The target is a RusA family crossover junction endodeoxyribonuclease from Microbacteriaceae: MTSITFRVDGVPVPQGSKKGFVVGKRAVLVDDNKDVLKPWRRKVAAASDIGHTFTGPVFVAAVFYMPRPLRPKFSLPGVKPDLDKLMRALGDGMTDGGLLADDSRIVSQFIHKRYASDSNPVGVRILVMEAGEES

The starting design is a minibinder of 69 residues: MTLAERARDPEVQALNFFELVMDAFPSPRTRFSRRQKRHLLRAARQLMRRARGSDRRVLRAAYRLVAAR

Structure prediction before any mutation:
Amino acid sequence: MTSITFRVDGVPVPQGSKKGFVVGKRAVLVDDNKDVLKPWRRKVAAASDIGHTFTGPVFVAAVFYMPRPLRPKFSLPGVKPDLDKLMRALGDGMTDGGLLADDSRIVSQFIHKRYASDSNPVGVRILVMEAGEES
Amino acid sequence: MTLAERARDPEVQALNFFELVMDAFPSPRTRFSRRQKRHLLRAARQLMRRARGSDRRVLRAAYRLVAAR
């Protein structure tokens, strides 16, 4: 398998801010939105568990379909959550599901936010493919 | 249908790829970069090899959209 495309249903959740604590003589970081992030990452992982792992470099394309407010500030979702934090959670979830050997394999990406619609409800559409050799 | 079975379904893959392409660049004036175009065209060809009938036609339409810039 050299490419796959799929969808994950649900409101996309960003990787949250880290919150630092001192436990003994070390610092520990925890996510501050784990109540919603963990279920979302599990959904991504479940959708990603297809019996194939991309072990080499990959290209990832994704469109996040965000909930549309009644009166959006812009025609595109130029508001929180940040697109890079959404992609971080997606990459971690695909790795958790075994689709990626590691999210460091992503050498190129093409990612967007859009408002959801009847034909594209809240969720994310994803393409993962082998990037191949450049030479 | 399980999530894994859905991910491998040719109809689901064809629709998902087409909708991704349509929503990534919704304006005719928006263009793909050379790298983006290379990857997307290659992905479309690989998906078409697994697809038949109407699913292949959907993927060919997505291919043409990407190729047209």

The site lies mostly on the target's strands. Helix 2 of the binder crosses them, placing N16 against target T5, F6 and R125, L20 against target A61 and I126, and D23 beside target Y65 and R114. Helix 3 covers a largely hydrophobic surface formed by target F59, F110, L127 and M129, while helix 1 rests on target A46, A47 and I50, where a helix gives way to a loop. All structures and binding outcomes described here come from computational prediction rather than measurement. Each trial mutates the running best and is compared with it.

The first trial, H39F in helix 3, is predicted to leave binding about the same. Phenylalanine keeps the histidine's contacts with target F59 and A131 and also reaches target M129. Either flat ring appears to suit this patch, and the starting design remains the running best.

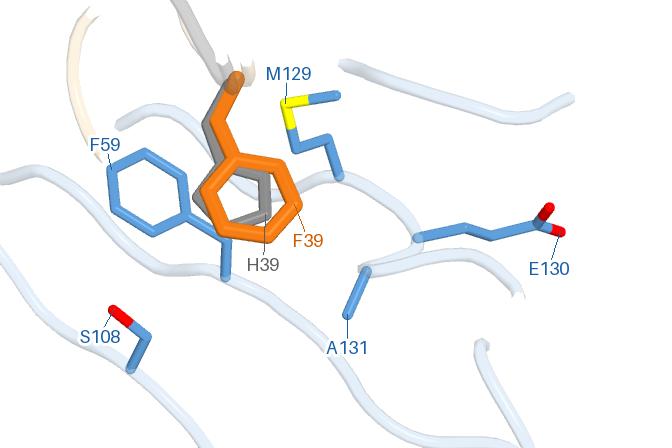
H39F beside target F59, M129 and A131, with the old side chain in gray, the new one in orange and target residues in blue. Throughout, dashed lines are the polar contacts of just the one model drawn; the text goes by what most predictions agree on, which may be fewer bonds.

L3P, near the start of helix 1, is predicted to strengthen binding greatly and is carried forward. Leucine touches target A46 and A47, whereas proline touches only A47. Elsewhere, binder A7 meets target I4 and binder Q13 gains backbone-mediated hydrogen bonds with target T5, although binder R8 loses its bond to the backbone of target I50. Proline is often comfortable in the first turn of a helix, and it may help this one settle closer to the target's first strand.

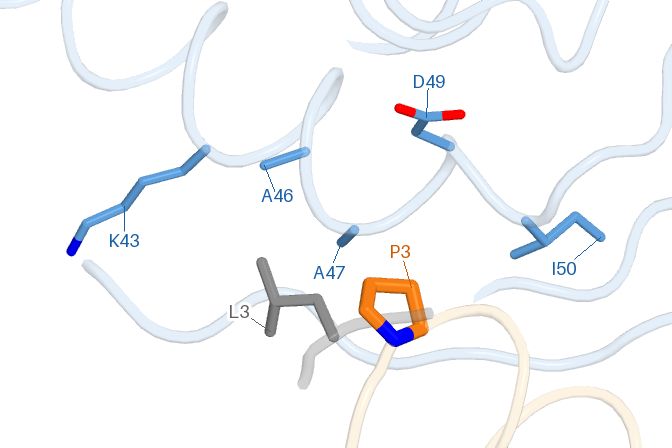
L3P with target A46, A47 and I50.

With D23S in helix 2, predicted binding strengthens again, giving a new running best. Serine retains the packing and hydrogen bond with target Y65, and its backbone still bonds to target R114, but the aspartate's contacts with target V63 and N120 disappear. Binder L20 now lies against target V63 and R125 and leaves target L127. A small, neutral side chain may therefore let the nearby leucine seat better while still satisfying the tyrosine.

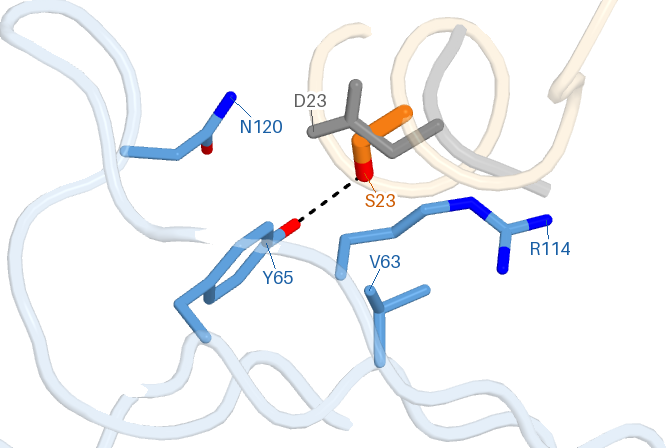
D23S among target V63, Y65, R114 and N120.

F32L, in the loop between helices 2 and 3, is predicted to strengthen binding and is also kept. Both side chains rest on target F110, but with leucine in place, binder F25 reaches that ring too. The smaller hydrophobic residue plausibly makes the aromatic surface easier to share.

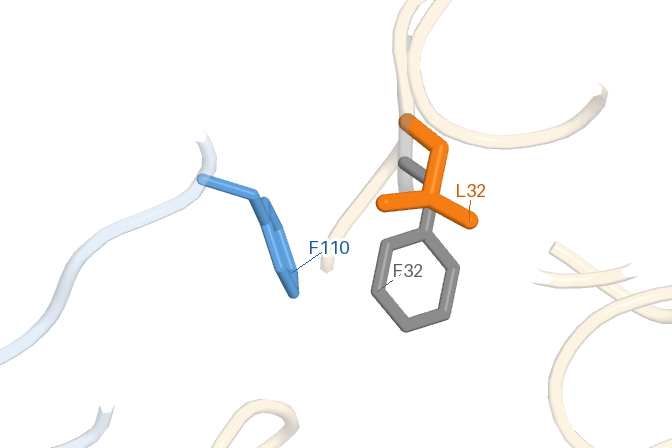
F32L next to target F110.

The helix 3 mutation R35M makes no appreciable difference to predicted binding and is not retained. Arginine only grazes target S108, and methionine only grazes target E134. With so little contact in either case, the charge at this position seems to matter little.

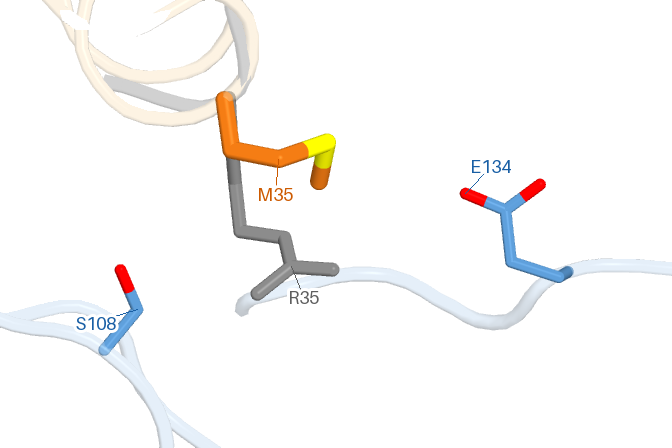
R35M with target S108 and E134.

N16A+F17Y+Q36D is predicted to weaken binding greatly. In helix 2, alanine gives up the asparagine's hydrogen bond to target R125 and its close fit against target T5 and F6, while tyrosine only skims target L127, where phenylalanine sits firmly. In helix 3, aspartate stays on target F110 but lacks the glutamine's bond to the backbone of target Q109. Removing two amides and adding a hydroxyl at a hydrophobic contact could all contribute, but their effects cannot be separated.

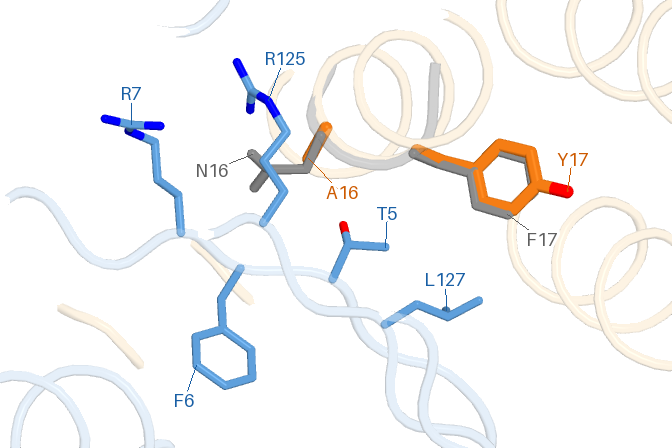
N16A and F17Y near target T5, F6, R125 and L127.

A7Y in helix 1 weakens predicted binding. Tyrosine contacts target I4 and I50 just as alanine does, and other contacts even appear, including one between binder L47 and target S3. The contacts do not explain the decline, though the large ring may be awkward to accommodate so close to the target.

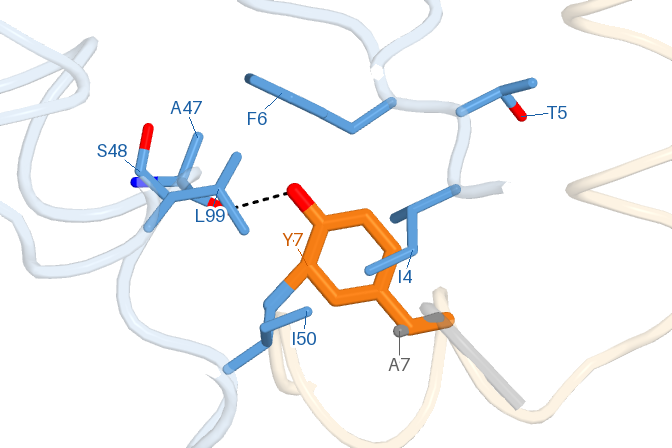
A7Y with target I4, I50 and their neighbours.

A43L, in helix 3, is likewise predicted to weaken binding. Both residues lie against target L127 and M129, but farther along the helix, binder Q46 loses its hydrogen bond to target T2 and binder R50 loses its bond to the backbone of target S3. The added bulk may lift this end of the helix, even though leucine matches the hydrophobic character of the patch.

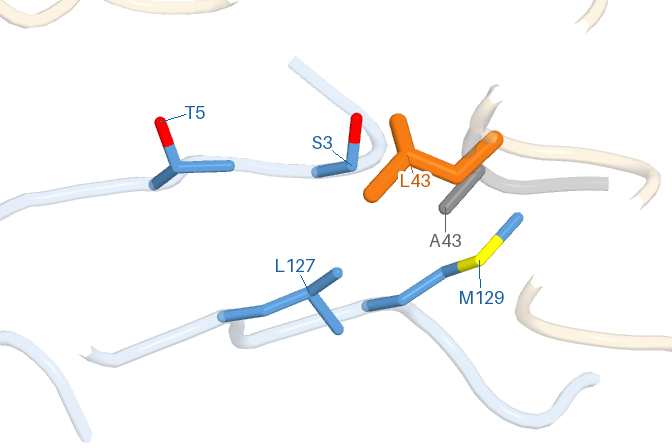
A43L with target S3, T5, L127 and M129.

For S23E, the prediction is much weaker binding. Glutamate keeps the backbone bond to target R114 and packs against target V63 and Y65, but it lacks the serine's hydrogen bond to that tyrosine. Binder L20 also loses contact with target V63. The longer side chain appears to take over space used by the leucine, while bringing a charge close to a nonpolar surface.

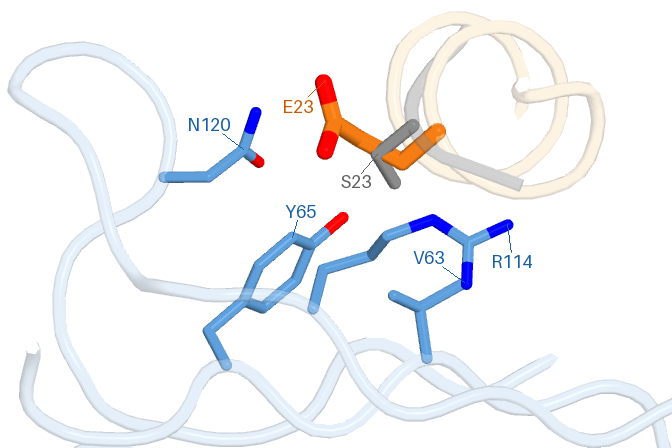
S23E among target V63, Y65, R114 and N120.

At the same position, S23M is predicted to weaken binding, though less severely. Methionine lies along target Y65 and R114, but again the hydrogen bond to the tyrosine is lost, as is the contact between binder L20 and target V63. Since a neutral side chain shares these losses with glutamate, length and hydrogen bonding probably matter in addition to charge. Serine stays in the running best.

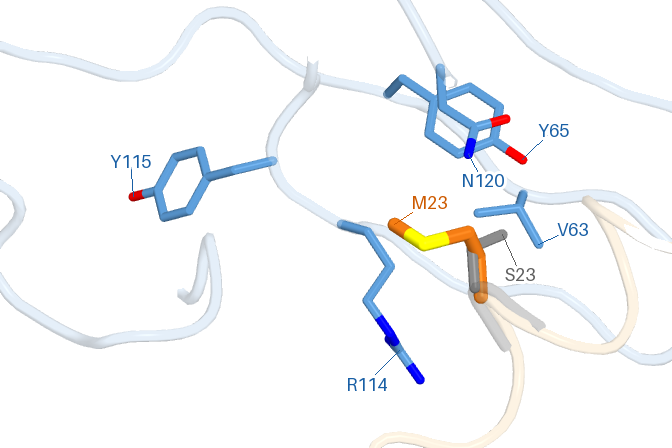
S23M with target V63, Y65, R114 and Y115.

The combination A4Y+Q13S+Q36I, with one mutation in each helix, sharply weakens predicted binding. In the running best, A4 touches target I50, Q13 hydrogen bonds to target T5, and Q36 engages target Q109 and F110. None of the replacements holds a consistent contact, and binder Q46 also loses its bond to target T2. The losses are spread across the interface and cannot be assigned to one mutation.

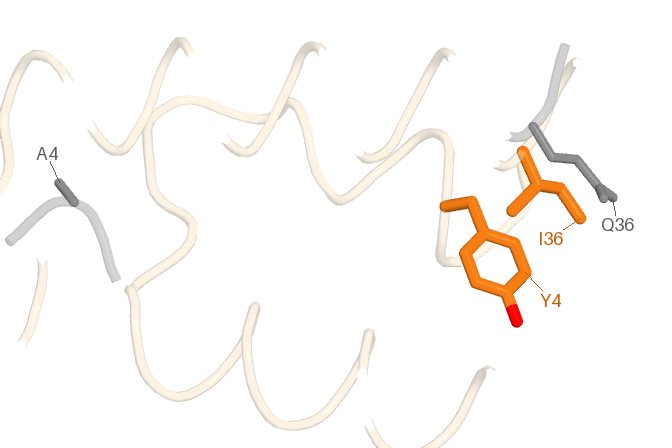
Q36I and A4Y, with the old binder superimposed on the new pose and no target residue near enough to draw.

N16R+Q36T+H39W is also predicted to weaken binding greatly, and the binder adopts a different pose. Arginine, replacing an asparagine bonded to target R125, ends up near the like charge of target R114. Threonine and tryptophan find no lasting partners, so the contacts of these positions with target Q109, F110, F59 and A131 vanish. Charge repulsion and added bulk are both plausible causes, but neither is isolated.

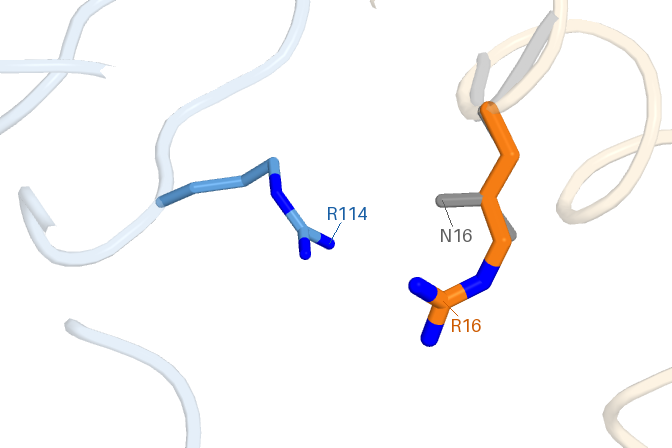
N16R near target R114, with the old binder superimposed on the new pose.

Q36S alone leaves predicted binding essentially unchanged, and the running best keeps its glutamine. Serine only brushes target F59, Q109 and F110, giving up the backbone hydrogen bond and the packing against the aromatic ring. Those contacts thus seem dispensable, and their loss is unlikely by itself to explain the combined trials that alter this position. Aspartate, isoleucine and threonine could still carry penalties of their own.

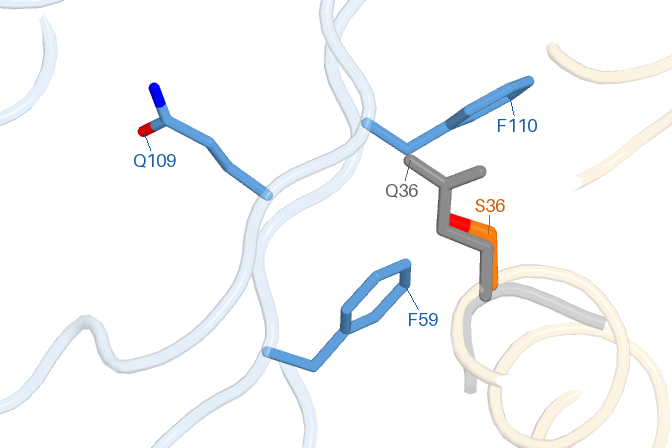
Q36S beside target F59, Q109 and F110.

H39R is predicted to weaken binding by a large margin. Where histidine rests on target F59 and A131, arginine makes no stable contact. Its neighbours in helix 3 also suffer, as Q36 loses its bond to the backbone of target Q109 and A43 leaves target M129. Because phenylalanine is tolerated in the starting design, this patch appears to prefer a compact ring to a long, charged chain.

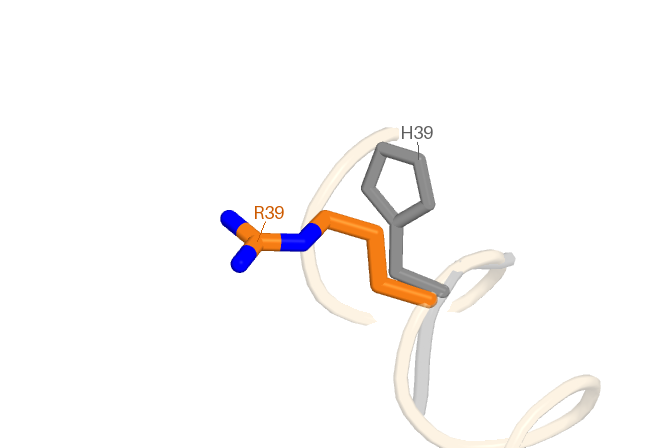
H39R, with the old binder overlaid on the new pose and no target residue within drawing distance.

With N16Y+E19N+A43Y, predicted binding is far weaker. The binder cannot be placed reliably, so no new contacts can be described. The original N16 and E19 hydrogen bond to target R125 and N120, respectively, and A43 fits against target L127 and M129. Two large rings may crowd these surfaces, in keeping with the A43L result, but the contribution of each mutation is unknown.

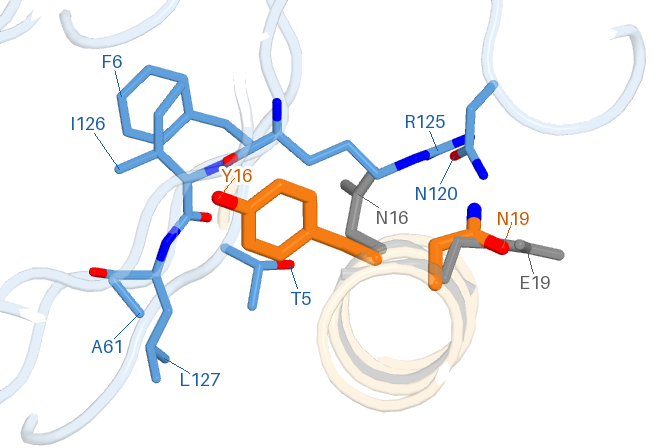
E19N and N16Y near target T5, F6, N120 and R125, with the variant overlaid on the earlier design's pose.

V12M+P26V+R42K is predicted to strengthen binding and becomes the running best. The mutated positions change little in their own contacts: residue 12 still grazes target T5, residue 26 still lies on target R114, and lysine stays on target M129 while losing the arginine's bond to the backbone of target E130. The new contacts come from binder T30, a loop residue that now packs against target F110 and H112 and hydrogen bonds to target R114. Replacing the proline late in helix 2 may let this loop approach, although no variant tests that mutation alone.

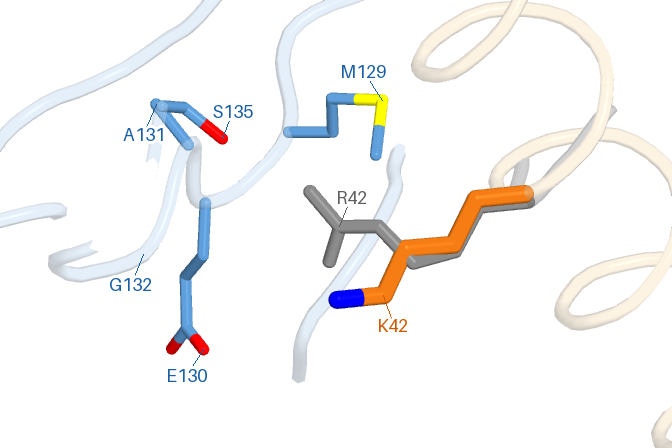
R42K with target M129, E130 and A131.

The best design overall carries L3P+V12M+D23S+P26V+F32L+R42K, has a confidently modelled interface and is predicted to bind far more strongly than the starting design: MTPAERARDPEMQALNFFELVMSAFVSPRTRLSRRQKRHLLKAARQLMRRARGSDRRVLRAAYRLVAAR

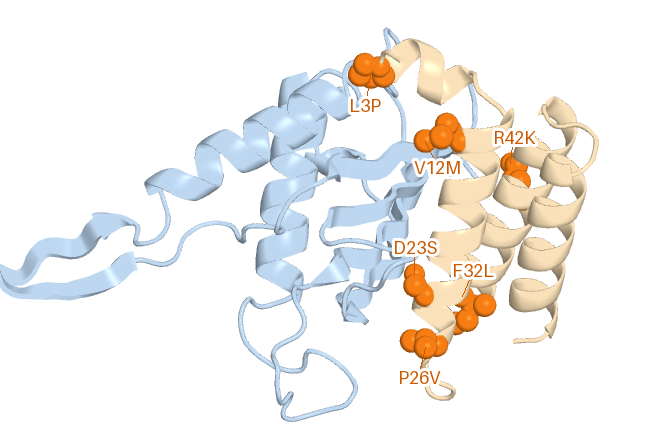
The final complex, with the target in pale blue, the binder in pale orange and side chains that differ from the start as orange spheres.

Taken together, the predictions favor a binder that lies close to the target's strands and surrounds its hydrophobic contacts with hydrogen bonds. In helix 2, L20 covers target A61, V63 and I126, F17 rests on target L127, and the polar Q13, N16 and E19 bond to target T5, R125 and N120, although none of these binder positions is tested singly. Position 23 does best with a small, neutral hydrogen-bonding partner for target Y65. Around target F110, leucine is preferred to phenylalanine at binder position 32, sharing the ring with A24, F25, T30 and L40. Proline is favored at position 3, alanine at 7 and 43, and a compact ring at 39, while 35 tolerates methionine and 36 tolerates serine. The predictions argue against added bulk at binder positions 7 and 43, long side chains at 23 and arginine at 39. They also suggest caution in replacing N16, since every combination that does so is predicted to weaken binding greatly.